Side-chain edits to a minibinder against an Azospirillum PAS domain protein

The target is a PAS domain-containing protein from Azospirillum. Its binding site combines several strands with neighbouring loops and helices.

Target sequence: MVTATIHRQPVSVATDAQSTVCEMWRGSKAELPPSFAGDLAAAGLLRHCSFLSAERDGPLVFRRIADATVRALGTEWARQQLGKPNEDDPHSEYALQISDQYAEAIEGGEPVHNLVVLHGLPSPIVYSHMLIGWTSPEGQKALLSCVSCPSI

Starting binder, 69 residues: RSFRSRFSTEREYARAVSRLFSRFLLRRAGDDDDAAERARDYIQIQSFFLNFSPRLFGQMVVLDLRRLA

Folding the sequences together gives this model.
Amino acid sequence: MVTATIHRQPVSVATDAQSTVCEMWRGSKAELPPSFAGDLAAAGLLRHCSFLSAERDGPLVFRRIADATVRALGTEWARQQLGKPNEDDPHSEYALQISDQYAEAIEGGEPVHNLVVLHGLPSPIVYSHMLIGWTSPEGQKALLSCVSCPSI
Amino acid sequence: RSFRSRFSTEREYARAVSRLFSRFLLRRAGDDDDAAERARDYIQIQSFFLNFSPRLFGQMVVLDLRRLA
Repeated sequence: MVTATIHRQPVSVATDAQSTVCEMWRGSKAELPPSFAGDLAAAGLLRHCSFLSAERDGPLVFRRIADATVRALGTEWARQQLGKPNEDDPHSEYALQISDQYAEAIEGGEPVHNLVVLHGLPSPIVYSHMLIGWTSPEGQKALLSCVSCPSI
Repeated sequence: RSFRSRFSTEREYARAVSRLFSRFLLRRAGDDDDAAERARDYIQIQSFFLNFSPRLFGQMVVLDLRRLA
């Protein structure tokens, strides 16, 4: 029974890590470069990032889950969720709320920065994410979420 | 023959390259926990690119092979 309250935030109040990812995205000419993940790793940013991708007309599927998200929701959840659509998350209301934000980042062509408050956990969790997206000419979709969770 | 079968062949080739490179990285890591973590990250990133664009996956592999050489 996990639910979320999502608060849109200005990009200007993002963490340094989130701002750097956003700057890297702007420098990519809105096309995902093949070096992007390696550049994140070299900058020490990869661990903060979840990666999702979808075939044309398919759902976004988790390919990597940010370290803080694994700590917050558990390694068993993460193991089950990798390779599955975001919408298959047992936390279905939370997953649908988040899927809408992913779609906005991809379709709107601009970064989406949110503060997210998770409810229904033994302790409340507050985190933020910076969402950036790409669409290929063939209609495939990619989404990167740079997560900040100070309490974890 | 069909355009669909050509995509299936390209996908099969990309998966084969992905498996070979992942095996190489895991063997290279050996007992080094940090190297094993980096190899695991790379495998996840391969999956991300492969399922977004096989062409970008190929470009990524070429870049990574040059860095490892």

The binder's helix 2 lies across the strands, around target F51, R63, R64 and A142, while helix 3 sits beside the target loop running from L32 to P34. Every structure here is computed, and every outcome is inferred from those models rather than measured. Each mutant is built on and compared with the reference, the best design so far, which is initially the starting binder. All edits are to the binder.

1. Does N51R hurt binding? Result: Yes, it is predicted to hurt. N51, on helix 2, rests against target R63, whereas the mutant cannot be placed reliably on the target. Repulsion between two neighbouring arginines is a plausible cause.

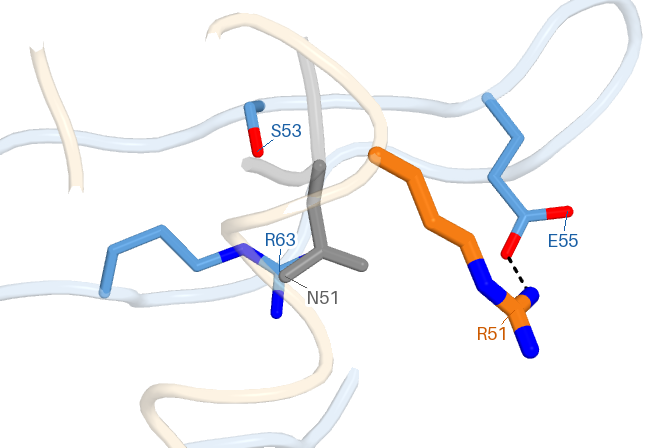
N51R beside target S53, E55 and R63, with the old side chain gray, the new one orange and target residues blue. These views use one predicted model apiece and draw its polar contacts as dashes; some don't hold up in repeat predictions, and the text doesn't count them.

2. Do R11Y and S47V make this a better binder? Result: No, it is predicted to be about the same. Y11 gives helix 1 a new contact with target R56, and V47 on helix 2 leans on target R63, which serine only grazes. Binder I45 gains contact with target L46 as binder D41 loses it, and binder Q44 loses its hydrogen bond to target R64. Gains and losses may cancel, and neither edit is kept.

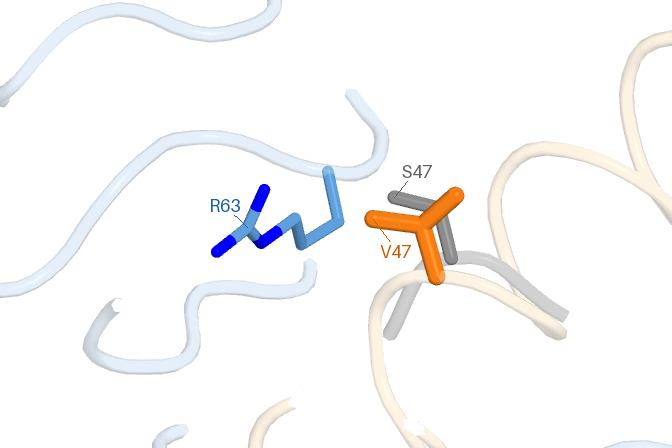
S47V next to target R63.

3. What is the impact of F52N and R67H on binding strength? Result: Predicted strength decreases sharply. F52, on helix 2, nestles among target L32, W134 to S136 and Q140 to A142, while R67 on helix 3 only brushes target G38. The mutant has no dependable bound model. Replacing the large ring with a small polar amide is the likelier cause, though the edits are not separated.

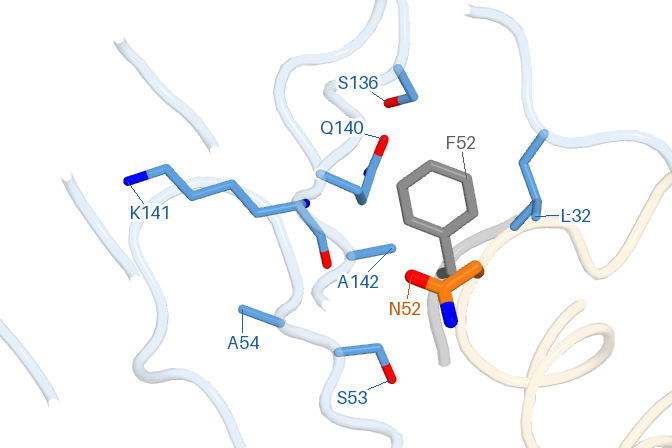
F52N laid onto the reference pose, among target L32, S136, Q140, K141 and A142.

4. After M60Y and L63E, how well does this binder bind? Result: Less well than before, by prediction. On helix 3, L63 lies against target P34 and S35, and M60 just reaches P34. The mutant's position is uncertain. A charged glutamate may be a poor partner for the nonpolar proline ring, but either edit could contribute.

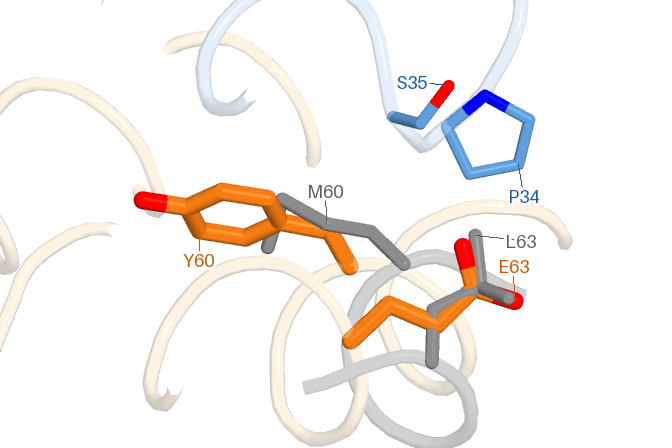
L63E and M60Y near target P34 and S35.

5. Do S47F and F52D hurt binding? Result: Yes, they are expected to. S47 only skims target S53 and R63, while F52 fills the pocket between target L32 and A142. No convincing complex emerges for the mutant. Burying aspartate's charge is probably costly, and a ring at position 47 does not rescue the pair.

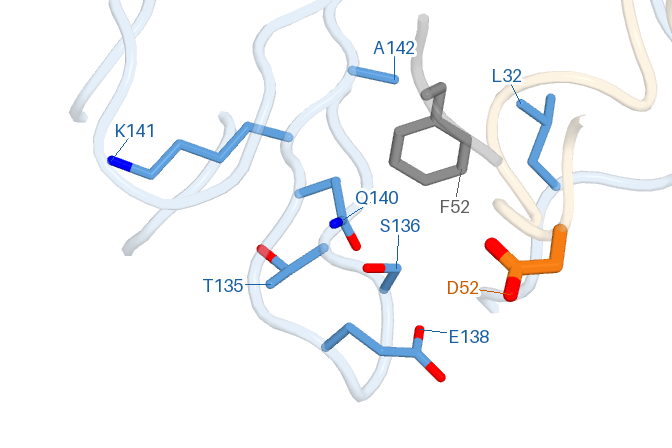
F52D overlaid on the reference pose, with target L32, T135, S136, E138 and A142.

6. Does I45L make this a better binder? Result: No, it is predicted to be a worse one. I45, on helix 2, fits against target A37 and F51, and with leucine the binding mode is unresolved. The two side chains are equal in size and similarly nonpolar, so isoleucine's branch close to the backbone probably matters to the fit.

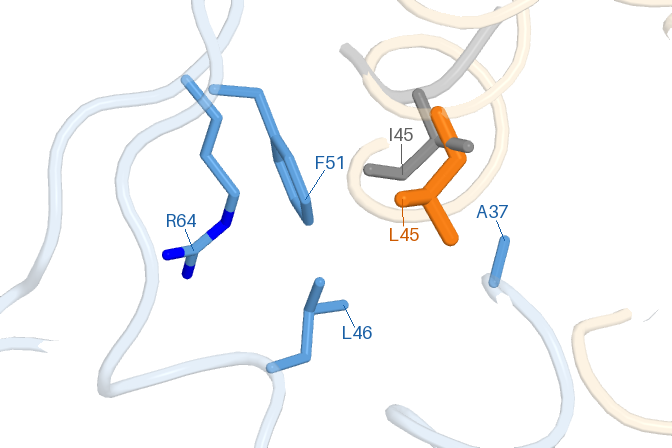
I45L among target A37, L46, F51 and R64.

7. What is the impact of Q59M on binding strength? Result: Computed strength decreases. Q59, on helix 3, touches target P34, and the mutant finds no trustworthy placement. A polar amide may suit this spot better than methionine does, although the contact alone does not explain why.

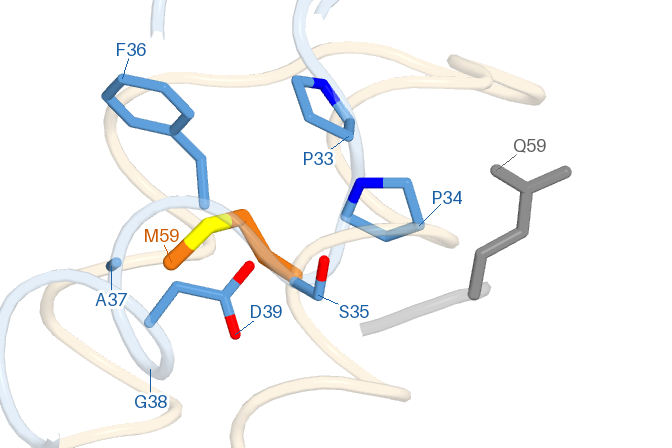
Q59M laid onto the reference pose, alongside target P33 to D39.

8. After N51H, how well does this binder bind? Result: Better than before, according to the prediction. H51 keeps the contact with target R63 and also reaches target E55, forming a hydrogen bond with it. Histidine is compact and often neutral, so it may satisfy the glutamate without the repulsion from R63 suspected for arginine. This mutant becomes the reference.

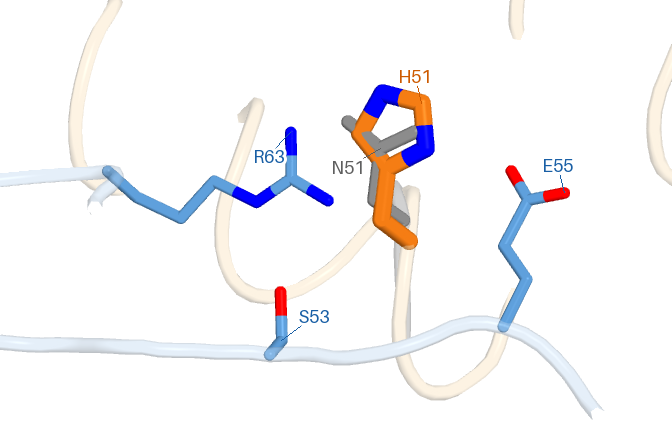
N51H with target S53, E55 and R63.

9. Does G58L hurt binding? Result: No, it is predicted to help. Neither residue makes lasting contact with the target, and binder Q44 loses its hydrogen bond to target R64, so the contacts do not explain the gain. Leucine favors a helix much more than glycine does and may steady helix 3. G58L is carried forward.

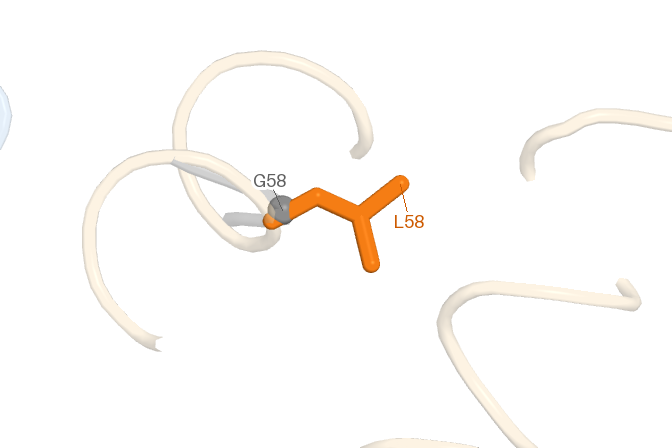
G58L, with no target residue close enough to draw.

10. Do L56A and R67K make this a better binder? Result: No, the modelled binder is worse. L56, on helix 3, covers target L32 and P34, while alanine scarcely reaches P34. In this reference R67 forms a salt bridge with target D39, which lysine fails to keep despite its like charge. Either loss could account for the decline.

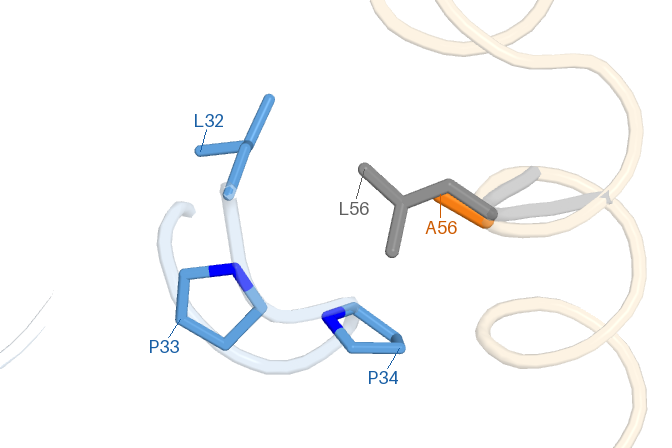
L56A beside target L32, P33 and P34.

11. What is the impact of M60R on binding strength? Result: Predicted strength falls steeply. M60 sits against target P34, and arginine keeps that contact while adding a hydrogen bond to the proline's backbone. The contacts therefore do not explain the loss. One possibility is that partly shielding a charge from water costs more than the new bond returns.

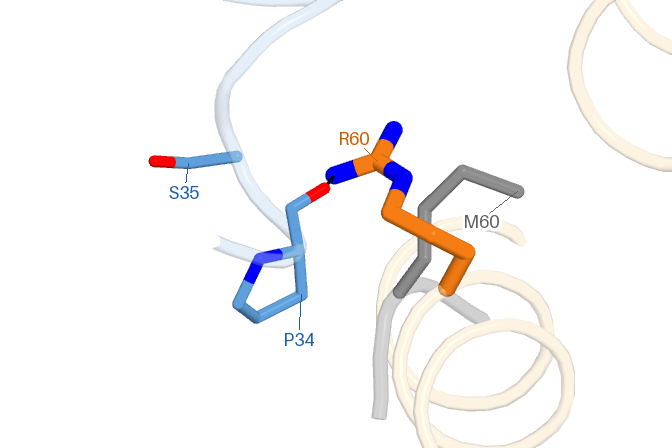
M60R near target P34 and S35.

12. After M60Y and D64V, how well does this binder bind? Result: It is expected to bind better than before. Y60 touches target P34 more lightly than methionine does, and position 64 on helix 3 has no steady partner either way. On helix 2, Q44 regains its hydrogen bond to target R64, and H51 adds a backbone-to-backbone hydrogen bond with target E55. The benefit seems indirect and cannot be assigned to one edit, but it makes L63E the stronger suspect in mutant 4. Both edits join the reference.

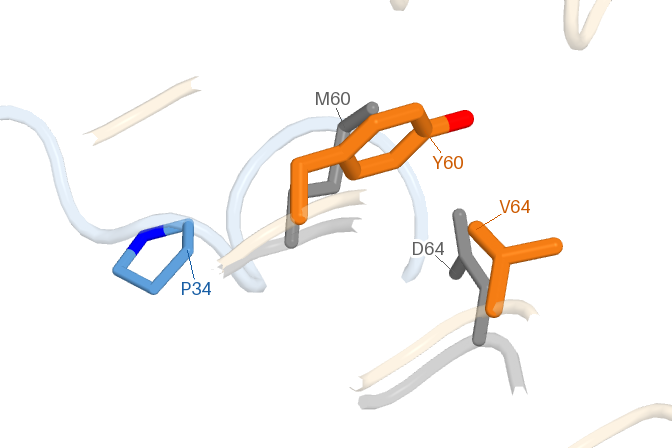
M60Y and D64V with target P34.

13. Do F49M and L63G hurt binding? Result: Yes, predicted binding suffers. F49, on helix 2, spans target L32 and P34, while methionine keeps only P34. Glycine gives up L63's hold on target P34 and S35, and binder I45 loses contact with target F51. Both edits thin the nonpolar cover on this stretch, and both may contribute.

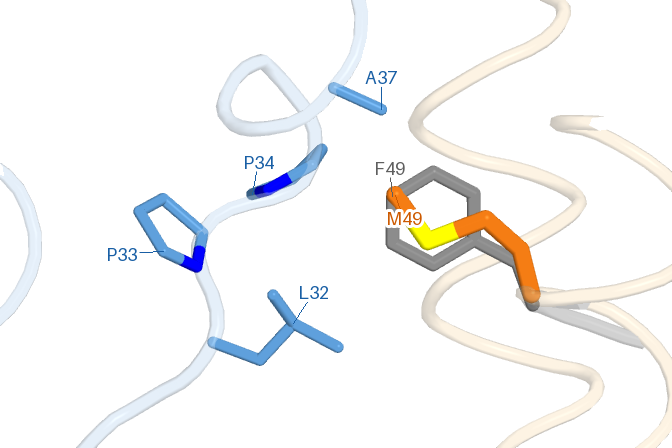
F49M beside target L32, P33, P34 and A37.

14. Does Q44M make this a better binder? Result: No, it is computed to be a worse one. Q44, on helix 2, lies along target R63 and R64 and hydrogen bonds to R64. Methionine still touches R64 but loses the bond and the R63 contact, and binder I45 parts from target L46. The arginines appear to prefer a polar neighbour that can accept a hydrogen bond.

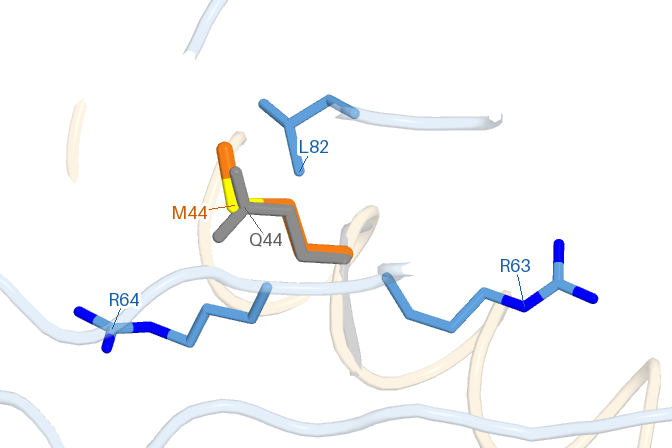
Q44M near target R63, R64 and L82.

15. What is the impact of H51I and F52T on binding strength? Result: Modelled strength decreases greatly. No reliable bound arrangement is found. Isoleucine cannot make H51's side-chain hydrogen bond to target E55, and threonine is probably too small for F52's pocket by target L32 and A142. Each edit's share is unknown.

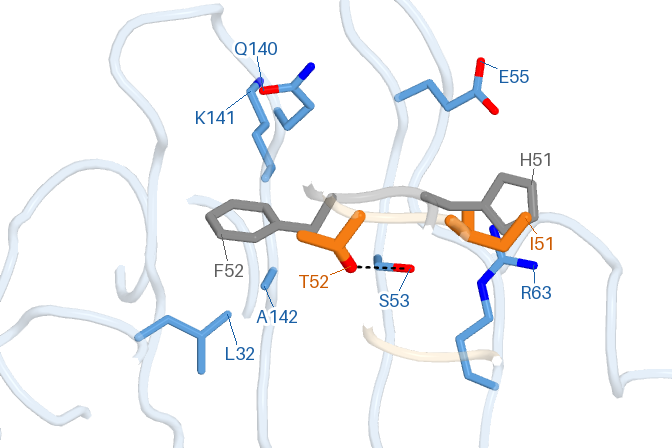
F52T and H51I among target L32, E55, R63 and A142.

16. After Q44E and F48I, how well does this binder bind? Result: Far less well than before, by prediction. F48, on helix 2, sits centrally among target L32, F51, L52, S53, R63 and A142, with a backbone hydrogen bond to S53. The mutant cannot be positioned with confidence. Glutamate could in principle take over Q44's bond to target R64, so the lost ring is the likelier cause, though it is not tested alone.

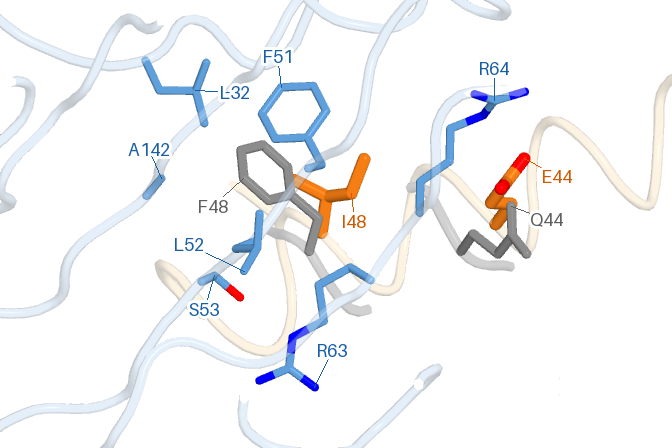
F48I and Q44E among target L32, F51, S53, R63 and R64.

17. Does R4S hurt binding? Result: No, predicted binding is essentially unchanged. Position 4 lies in a loop near the binder's N-terminus, where neither side chain holds on to the target, which probably explains the indifference. The reference keeps R4.

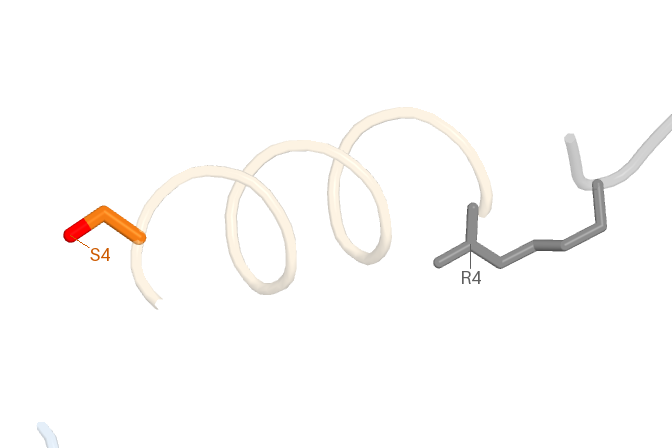
R4S, with the old binder laid onto the new pose and no target residue near enough to draw.

18. Do Y60M and L63H make this a better binder? Result: No, a worse one is predicted. Methionine restores closer contact with target P34, but H63 leaves that proline and keeps only target S35. Helix 2 also loses D41's salt bridge to target R64, I45's contact with target L46 and H51's backbone bond to target E55. Changes on helix 3 may thus shift the whole interface, with neither edit isolated.

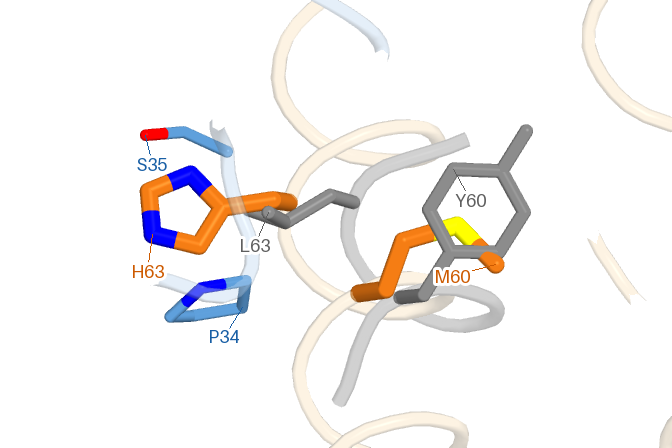
L63H and Y60M beside target P34 and S35.

19. What is the impact of L56G on binding strength? Result: Expected strength drops greatly. Glycine removes the side chain that covers target L32 and P34, and the mutant's placement becomes doubtful. It may loosen helix 3 as well, which would fit the milder decline of the mutant carrying L56A.

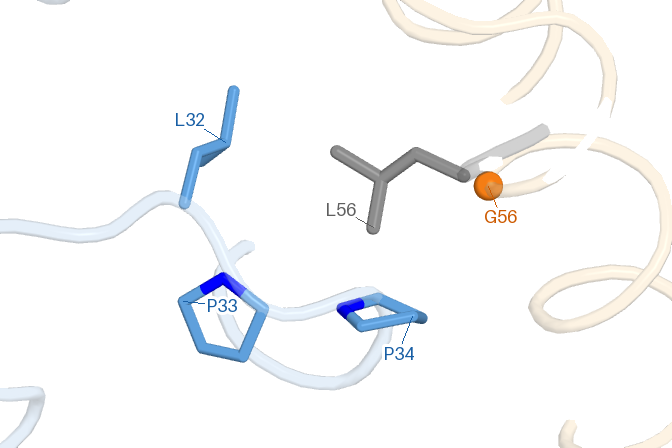
L56G next to target L32, P33 and P34.

The best design overall is mutant 12, which carries N51H, G58L, M60Y and D64V. It is predicted to bind far better than the starting binder, and its interface is modelled with confidence.

Final sequence: RSFRSRFSTEREYARAVSRLFSRFLLRRAGDDDDAAERARDYIQIQSFFLHFSPRLFLQYVVLVLRRLA

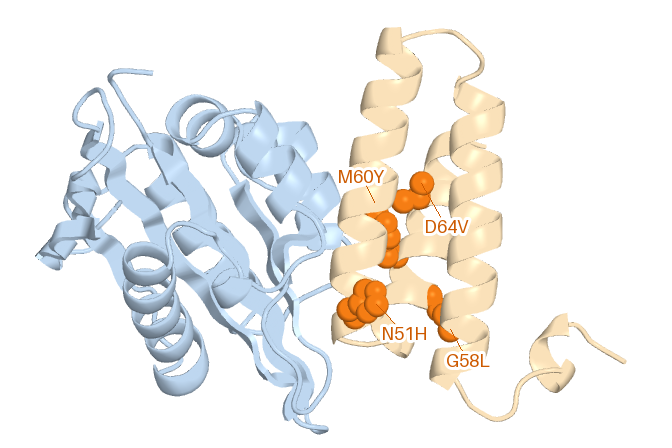
The final complex, with the target pale blue, the binder pale orange and side chains that differ from the start as orange spheres.

The predictions favor a nonpolar core on binder helix 2: F48 over the strands, F52 in the pocket by target A142, F49 against target L32 and P34, and isoleucine rather than leucine at 45. The evidence for the three rings comes from their contacts and from paired edits. Around this core, the target's charges are best met by polar partners, with binder D41 and Q44 facing target R64, and binder H51 between target E55 and R63. In the final model, binder R11 and R15 also form salt bridges with target E55.

On helix 3, the predictions favor leucines at 56 and 63 and glutamine at 59, all around target P34. They also favor L58 and the pair Y60 and V64, which seem to act indirectly. They count against arginine at 51 or 60, methionine at 44 or 59, glycine at 56 or 58, and smaller or polar replacements for the phenylalanines and leucines that carry the interface.